The starting design is a 65-residue minibinder that lays two helices against a bacterial acyl carrier protein.

Target sequence: MTTPALSKAEVYEQLKQVLVDEFGLPADQLGPEAHLVKDLDLDSIDWIDMAVALEVKTGQELKQQELASIRTIQDVVDVIHRKLQPGQP

Starting design: NEEEEEEKEITLAEKRAIVRIFRRPYRALKAEKAKAGGEAKEKIEMIMELLINLLFIILDELSDQ

Structure prediction before any mutation:
Amino acid sequence: MTTPALSKAEVYEQLKQVLVDEFGLPADQLGPEAHLVKDLDLDSIDWIDMAVALEVKTGQELKQQELASIRTIQDVVDVIHRKLQPGQP
Amino acid sequence: NEEEEEEKEITLAEKRAIVRIFRRPYRALKAEKAKAGGEAKEKIEMIMELLINLLFIILDELSDQ
């Protein structure tokens, strides 16, 4: 079954669910501007674990180079949403 | 395709397990870095960076299967 591309809002909800369910983070800390390292205290390993957990939900693998450029919740959402767009090589 | 979906689920489970194996040594090094200065800190940072690079190599290999 092929779903339509998830909106940014839907990607954001998926990301929040992972962070709450698997990392125990409070939902009220997960605004779009929250910094993953500075505000949420996620280190590189947490990052990769989050990326893999999110791959389960979205089907999109985050590559090392993409993870290096991500700093905030919104950055993750933007990268995943971009990968979901039709025509992406 | 049922074969592709099963293979993907196994691969993701393996990726989660590998990340878990790397977590403890990485965090132990991070704690040592916070206490270190000078050359010792630089060496710890290098080892932490190598662990992350190795982890990505392994994850990429799992994805390519």

The binder's first helix faces an acidic stretch of the target, where binder residues K15, R16, R23, R27 and K30 form salt bridges. On its second helix, I52, L55 and F56 gather around the target's I48. Each variant alters the best design so far, called the working design. The structures and binding effects described here are plausible, but all are computed rather than measured.

## K15H + Y26Q

The binder's K15 pairs with target E55 and E61 and rests on V52, while its Y26 touches target D43 and I45 and hydrogen-bonds to S44. What happens with histidine and glutamine in their places? Predicted binding is much weaker, and no reliable bound arrangement emerges. Lost charge pairing may contribute, but the two effects cannot be separated.

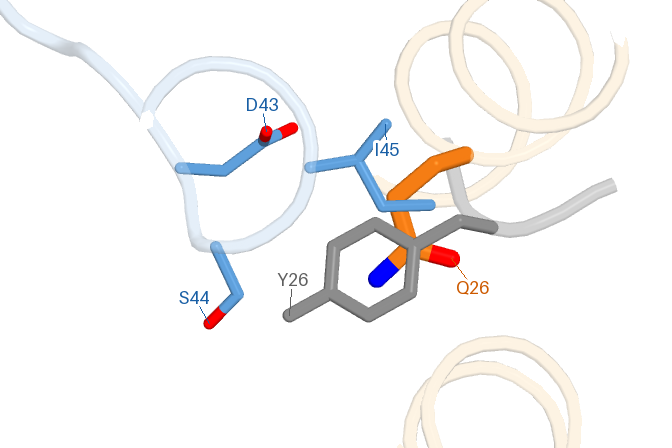
Y26Q beside target D43, S44 and I45, with the old side chain in gray, the new one in orange and the target's residues in blue. Only one of the repeated predictions is pictured each time, with dashes for its possible hydrogen bonds; the text goes by what most predictions agree on, which may be fewer bonds.

## F56W

On the second helix, binder F56 lies against target I48, Q64 and L67. How does tryptophan fare here? Predicted binding is stronger, and F56W enters the working design. W56 keeps those neighbors and also reaches target K63, so the larger ring probably covers this patch more fully. Elsewhere, binder R16 gains contact with target V56, while binder Y26 loses target D43 and S44.

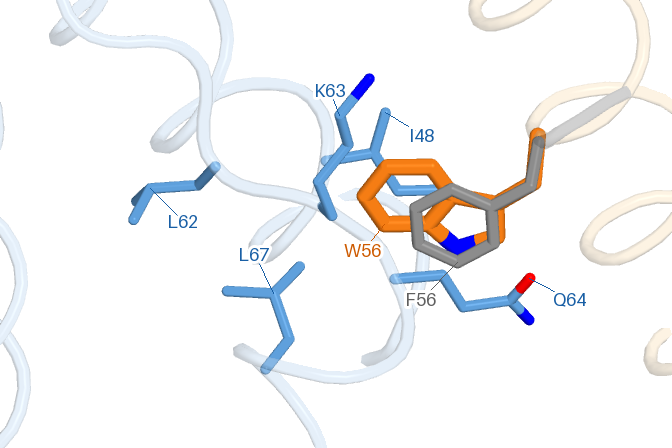
F56W with target I48, L62, K63, Q64 and L67.

## L12E

What if binder L12, which leans on target E55 and V56, becomes glutamate? The variant is predicted to bind more weakly. E12 touches the same residues, but its negative charge sits close to that of target E55, making repulsion a likely cause.

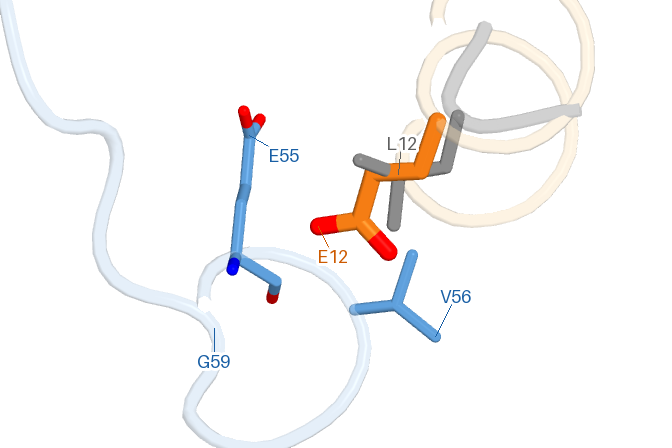
L12E near target E55, V56 and G59.

## K30H + I52S

Binder K30 forms a salt bridge with target D43, and binder I52 nestles among target S44, I45 and I48. What do histidine and serine do here? Together they weaken predicted binding. Both new side chains only graze the target, although binder Y26 regains target D43 and S44. The lost salt bridge, the lost hydrophobic packing or both could be responsible.

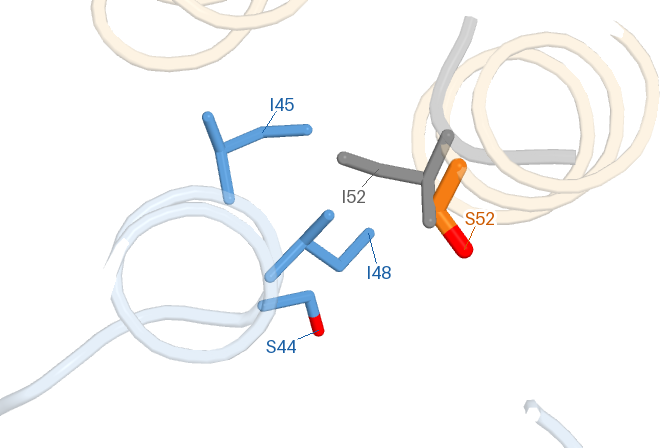
I52S with target S44, I45 and I48.

## K15N

Can asparagine stand in for binder K15, which touches target V52 and pairs with E55 and E61? Predicted binding is far weaker. N15 still meets V52, but both salt bridges are gone. With no other change involved, this suggests that lysine's charge and reach matter here.

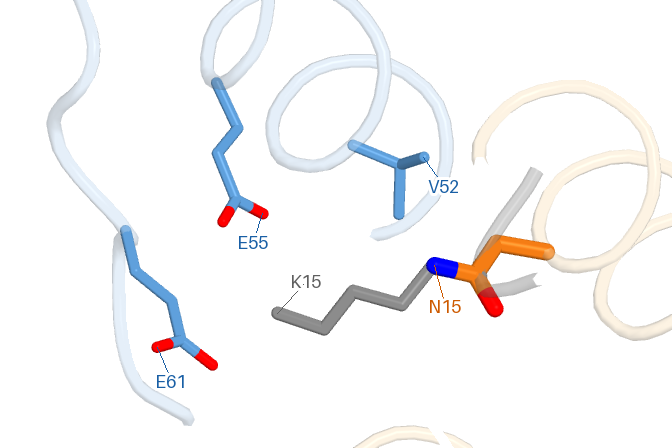
K15N beside target V52, E55 and E61.

## Y26M + N53S

In the working design, binder Y26 rests on target I45 and binder N53 just brushes target Q64. What follows from methionine and serine at these sites? Predicted binding is about the same, and neither change is kept. M26 still meets I45, while S53 has no lasting target contact. Methionine plausibly supplies the nonpolar surface that tyrosine did.

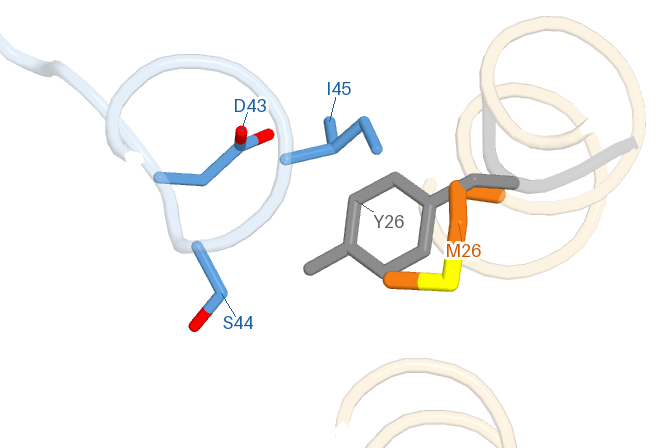
Y26M near target D43, S44 and I45.

## V19E + W56D

Binder V19 sits against target D49, and binder W56 covers target I48, K63, Q64 and L67. What if both become acidic? The result is much weaker predicted binding, with no dependable placement of the binder. Glutamate may repel D49, and aspartate would offer little of the ring's packing surface, though neither is tested alone.

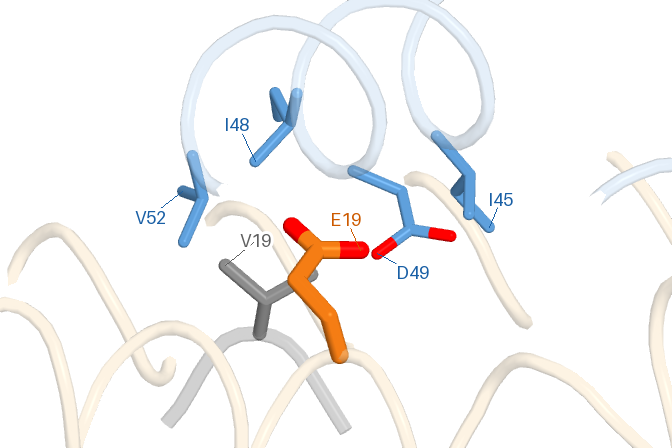
V19E with target I45, I48, D49 and V52.

## W56N + L59Y

Here asparagine replaces binder W56, which spans target I48, K63, Q64 and L67, and tyrosine replaces binder L59, which skims target I48 and V52. Does it matter where the aromatic ring sits? Predicted binding is far weaker, and the modelled complex is too uncertain to read contacts from. The tyrosine may fail to make up for the tryptophan, or may cause trouble of its own.

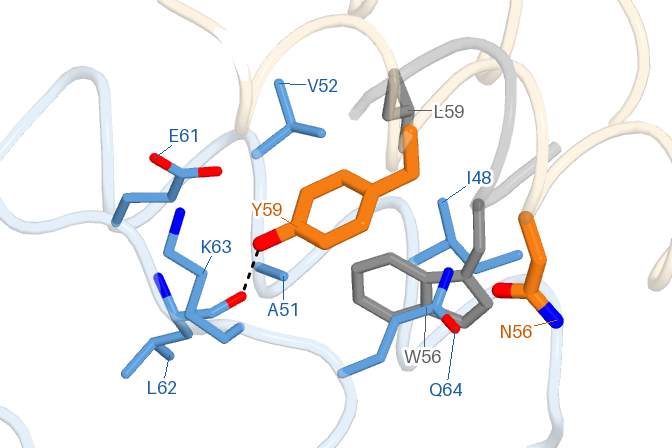
W56N + L59Y among target residues including I48, V52, K63 and Q64.

## R23A + S63N

Binder R23 lies along target I45 and pairs with D46 and D49, while binder S63 hydrogen-bonds to target E61. How do alanine and asparagine compare? This pair is expected to bind more weakly. N63 keeps the hydrogen bond and adds packing against E61, but A23 has no salt bridges and hardly reaches I45. Losing arginine looks the likelier cause, though the variant does not isolate it.

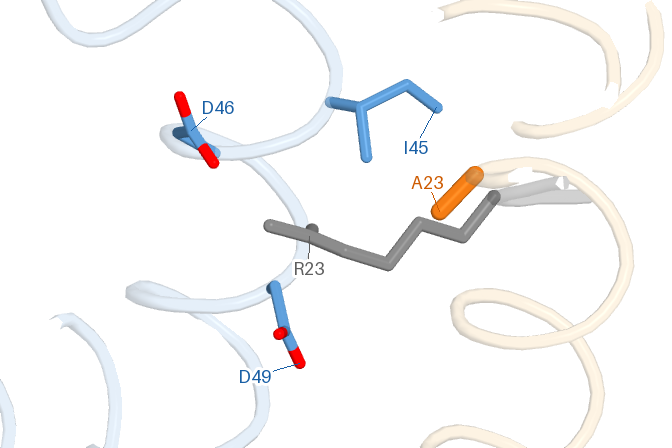
R23A beside target I45, D46 and D49.

## I52Y

What does tyrosine do in place of binder I52, next to target S44, I45 and I48? It makes predicted binding weaker. Y52 keeps S44 and I48 but loses I45, while a salt bridge appears between binder R20 and target E22. The site seems to suit a compact, branched hydrophobic side chain better than a long, flat ring.

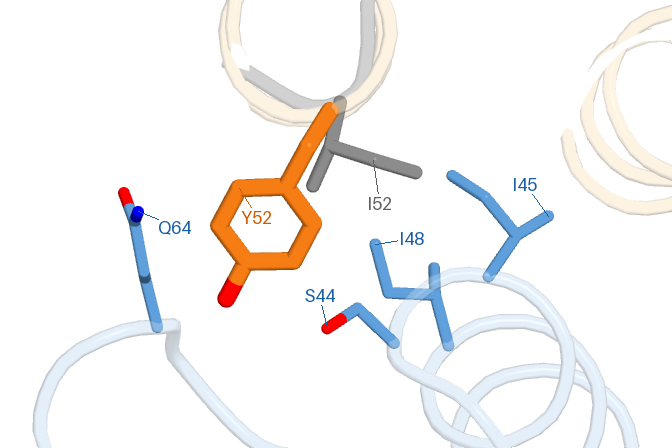
I52Y with target S44, I45, I48 and Q64.

## K15S

Binder K15 reaches across target V52 to E55 and E61. How does a small serine do instead? Predicted binding comes out weaker. S15 retains V52 and loses both salt bridges, again pointing to the value of the charge. The contacts do not explain why serine costs less than asparagine.

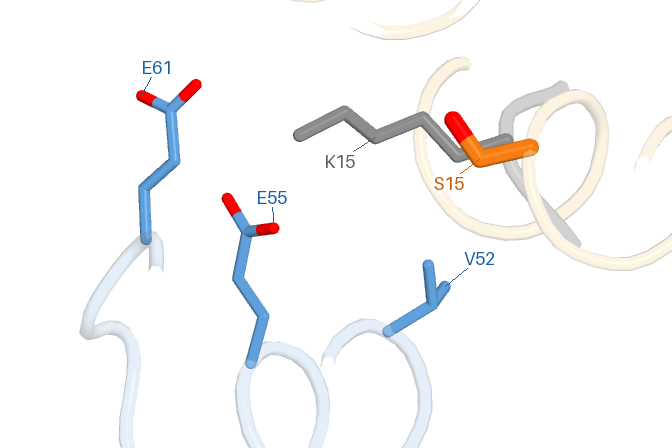
K15S near target V52, E55 and E61.

## L12F + W56T

Binder L12 touches target E55 and V56, and binder W56 touches target I48, K63, Q64 and L67. What if the first grows to phenylalanine while the second shrinks to threonine? Binding is predicted to be much weaker. F12 keeps leucine's partners, but T56 holds only Q64, now with a hydrogen bond, and binder R16 slips off target A53 and V56. The missing tryptophan surface is the likelier cause, although F12 may contribute.

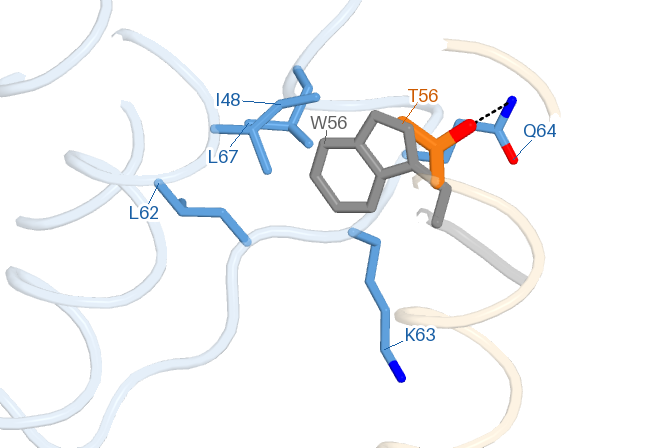
W56T with target I48, L62, K63, Q64 and L67.

## K15S + L55W

Serine again replaces binder K15, the partner of target V52, E55 and E61, and tryptophan replaces binder L55, which rests on target I48. How does the combination fare? Predicted binding is far weaker, and the binder has no well-defined position. Since K15S alone costs less, the tryptophan probably adds to the loss, perhaps by crowding the space around I48.

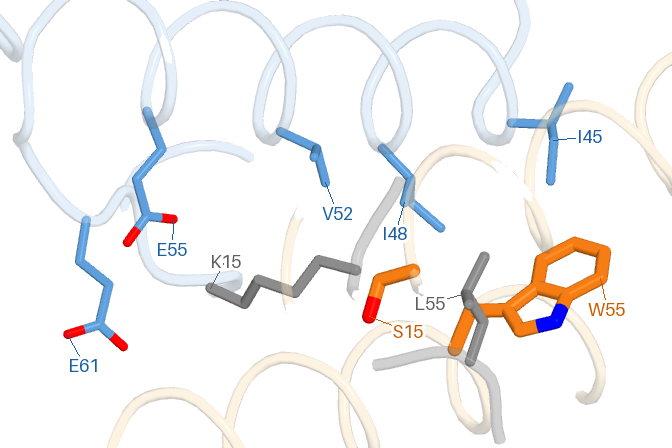
K15S + L55W with target I45, I48, V52, E55 and E61.

## K15N + W56T

Binder K15 engages target V52, E55 and E61, while binder W56 engages target I48, K63, Q64 and L67. What comes of making both short and polar? Modelled binding is much weaker. N15 only brushes V52, T56 scarcely meets I48 and Q64, and binder S63 loses its hydrogen bond to target E61. Each helix appears to lose an anchor.

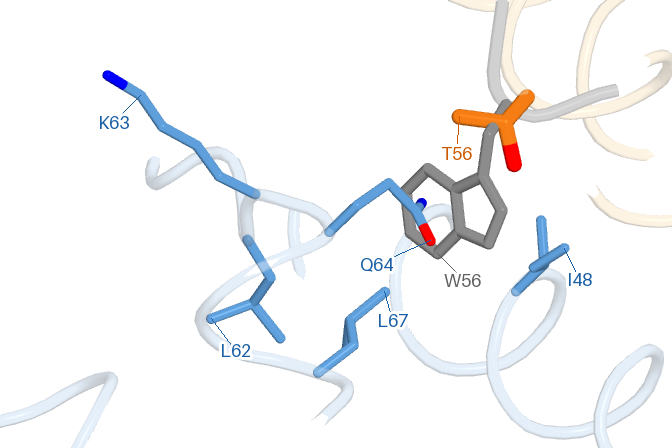
W56T beside target I48, L62, K63, Q64 and L67.

## K15T + D60Y

Binder K15 touches target V52 and pairs with E55 and E61, whereas binder D60 puts a like charge near that same E61. What happens with neutral threonine and tyrosine instead? Predicted binding is far weaker, with no trustworthy complex to inspect. The result fits the other replacements of K15, and leaves the effect of D60Y alone unknown.

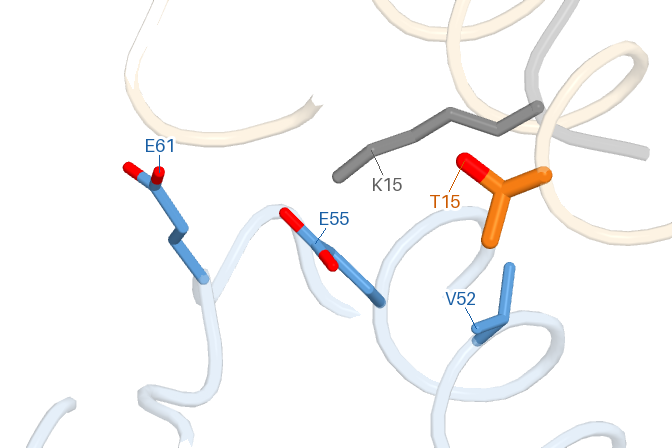
K15T near target V52, E55 and E61.

## R23K

Does the kind of positive charge matter at binder R23, which touches target I45 and pairs with D46 and D49? With lysine, predicted binding is stronger, and R23K joins F56W in the working design. K23 keeps I45 and the D49 salt bridge but loses D46, and binder R16 loses target V56. These contacts do not account for the gain.

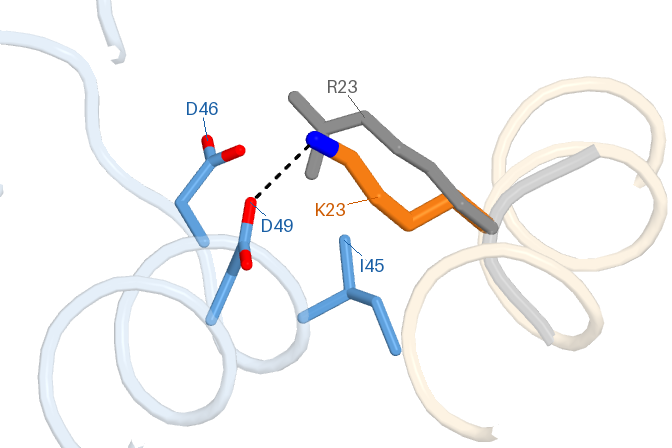
R23K with target I45, D46 and D49.

## E2S + P25A

Neither E2 nor P25, both in the binder's first helix, makes steady contact with the target. What do serine and alanine do there? They strengthen predicted binding, and both are carried forward. Neither new residue has a steady target contact, but binder K23 gains a salt bridge to target D46. Proline disrupts helical hydrogen bonding, so alanine may steady this part of the helix, though its effect cannot be separated from that of E2S.

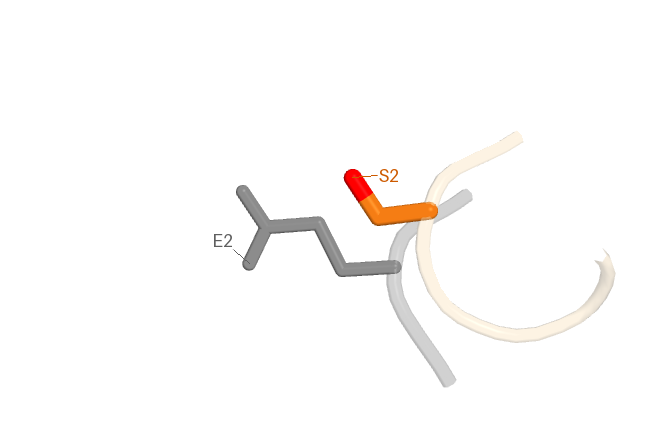
E2S, with no target residue close enough to be drawn.

## R27Q

Binder R27 forms salt bridges with target D43 and D46. What if it becomes neutral glutamine? Predicted binding is essentially unchanged, and the working design keeps arginine. Q27 makes only glancing contact with target D43, I45 and D46. These salt bridges may add little, perhaps because water competes for the charges.

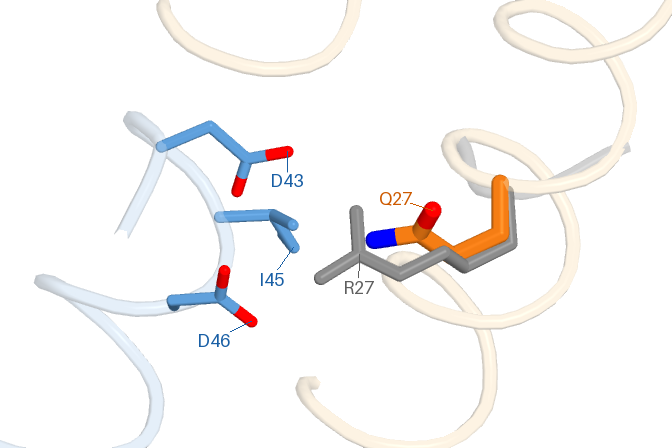
R27Q beside target D43, I45 and D46.

## What this target wants

The best design overall carries E2S + R23K + P25A + F56W. Its predicted binding is much stronger than that of the starting design, and its interface is modelled with confidence.

Final design: NSEEEEEKEITLAEKRAIVRIFKRAYRALKAEKAKAGGEAKEKIEMIMELLINLLWIILDELSDQ

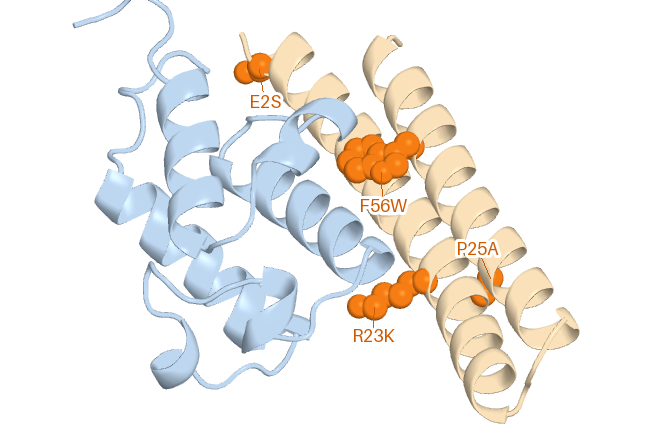
The whole final complex, with the target in pale blue, the binder in pale orange and the side chains that differ from the start as orange spheres.

The predictions favor a positively charged first helix along the target's acidic surface. The clearest case is lysine at binder position 15, reaching target E55 and E61. At binder position 23, facing target D46 and D49, lysine is preferred to arginine. Binder R16 pairs with target E22 and D49, and binder K30 with target D43, though neither is tested alone. Not every salt bridge counts equally, since binder position 27 tolerates glutamine.

On the second helix, the predictions favor well-fitted hydrophobic side chains around target I48: a broad tryptophan at binder position 56, a compact isoleucine at 52 and probably leucine at 55. Away from the interface, they favor serine at binder position 2 together with alanine in place of proline at 25.

By the same predictions, the things to avoid in the binder are a short neutral residue at 15, an acid at 12 beside target E55, and tyrosine at 52. Small polar residues at 56, an acid at 19, alanine at 23 and extra bulk at 55 also look unfavorable, although that evidence comes only from paired changes.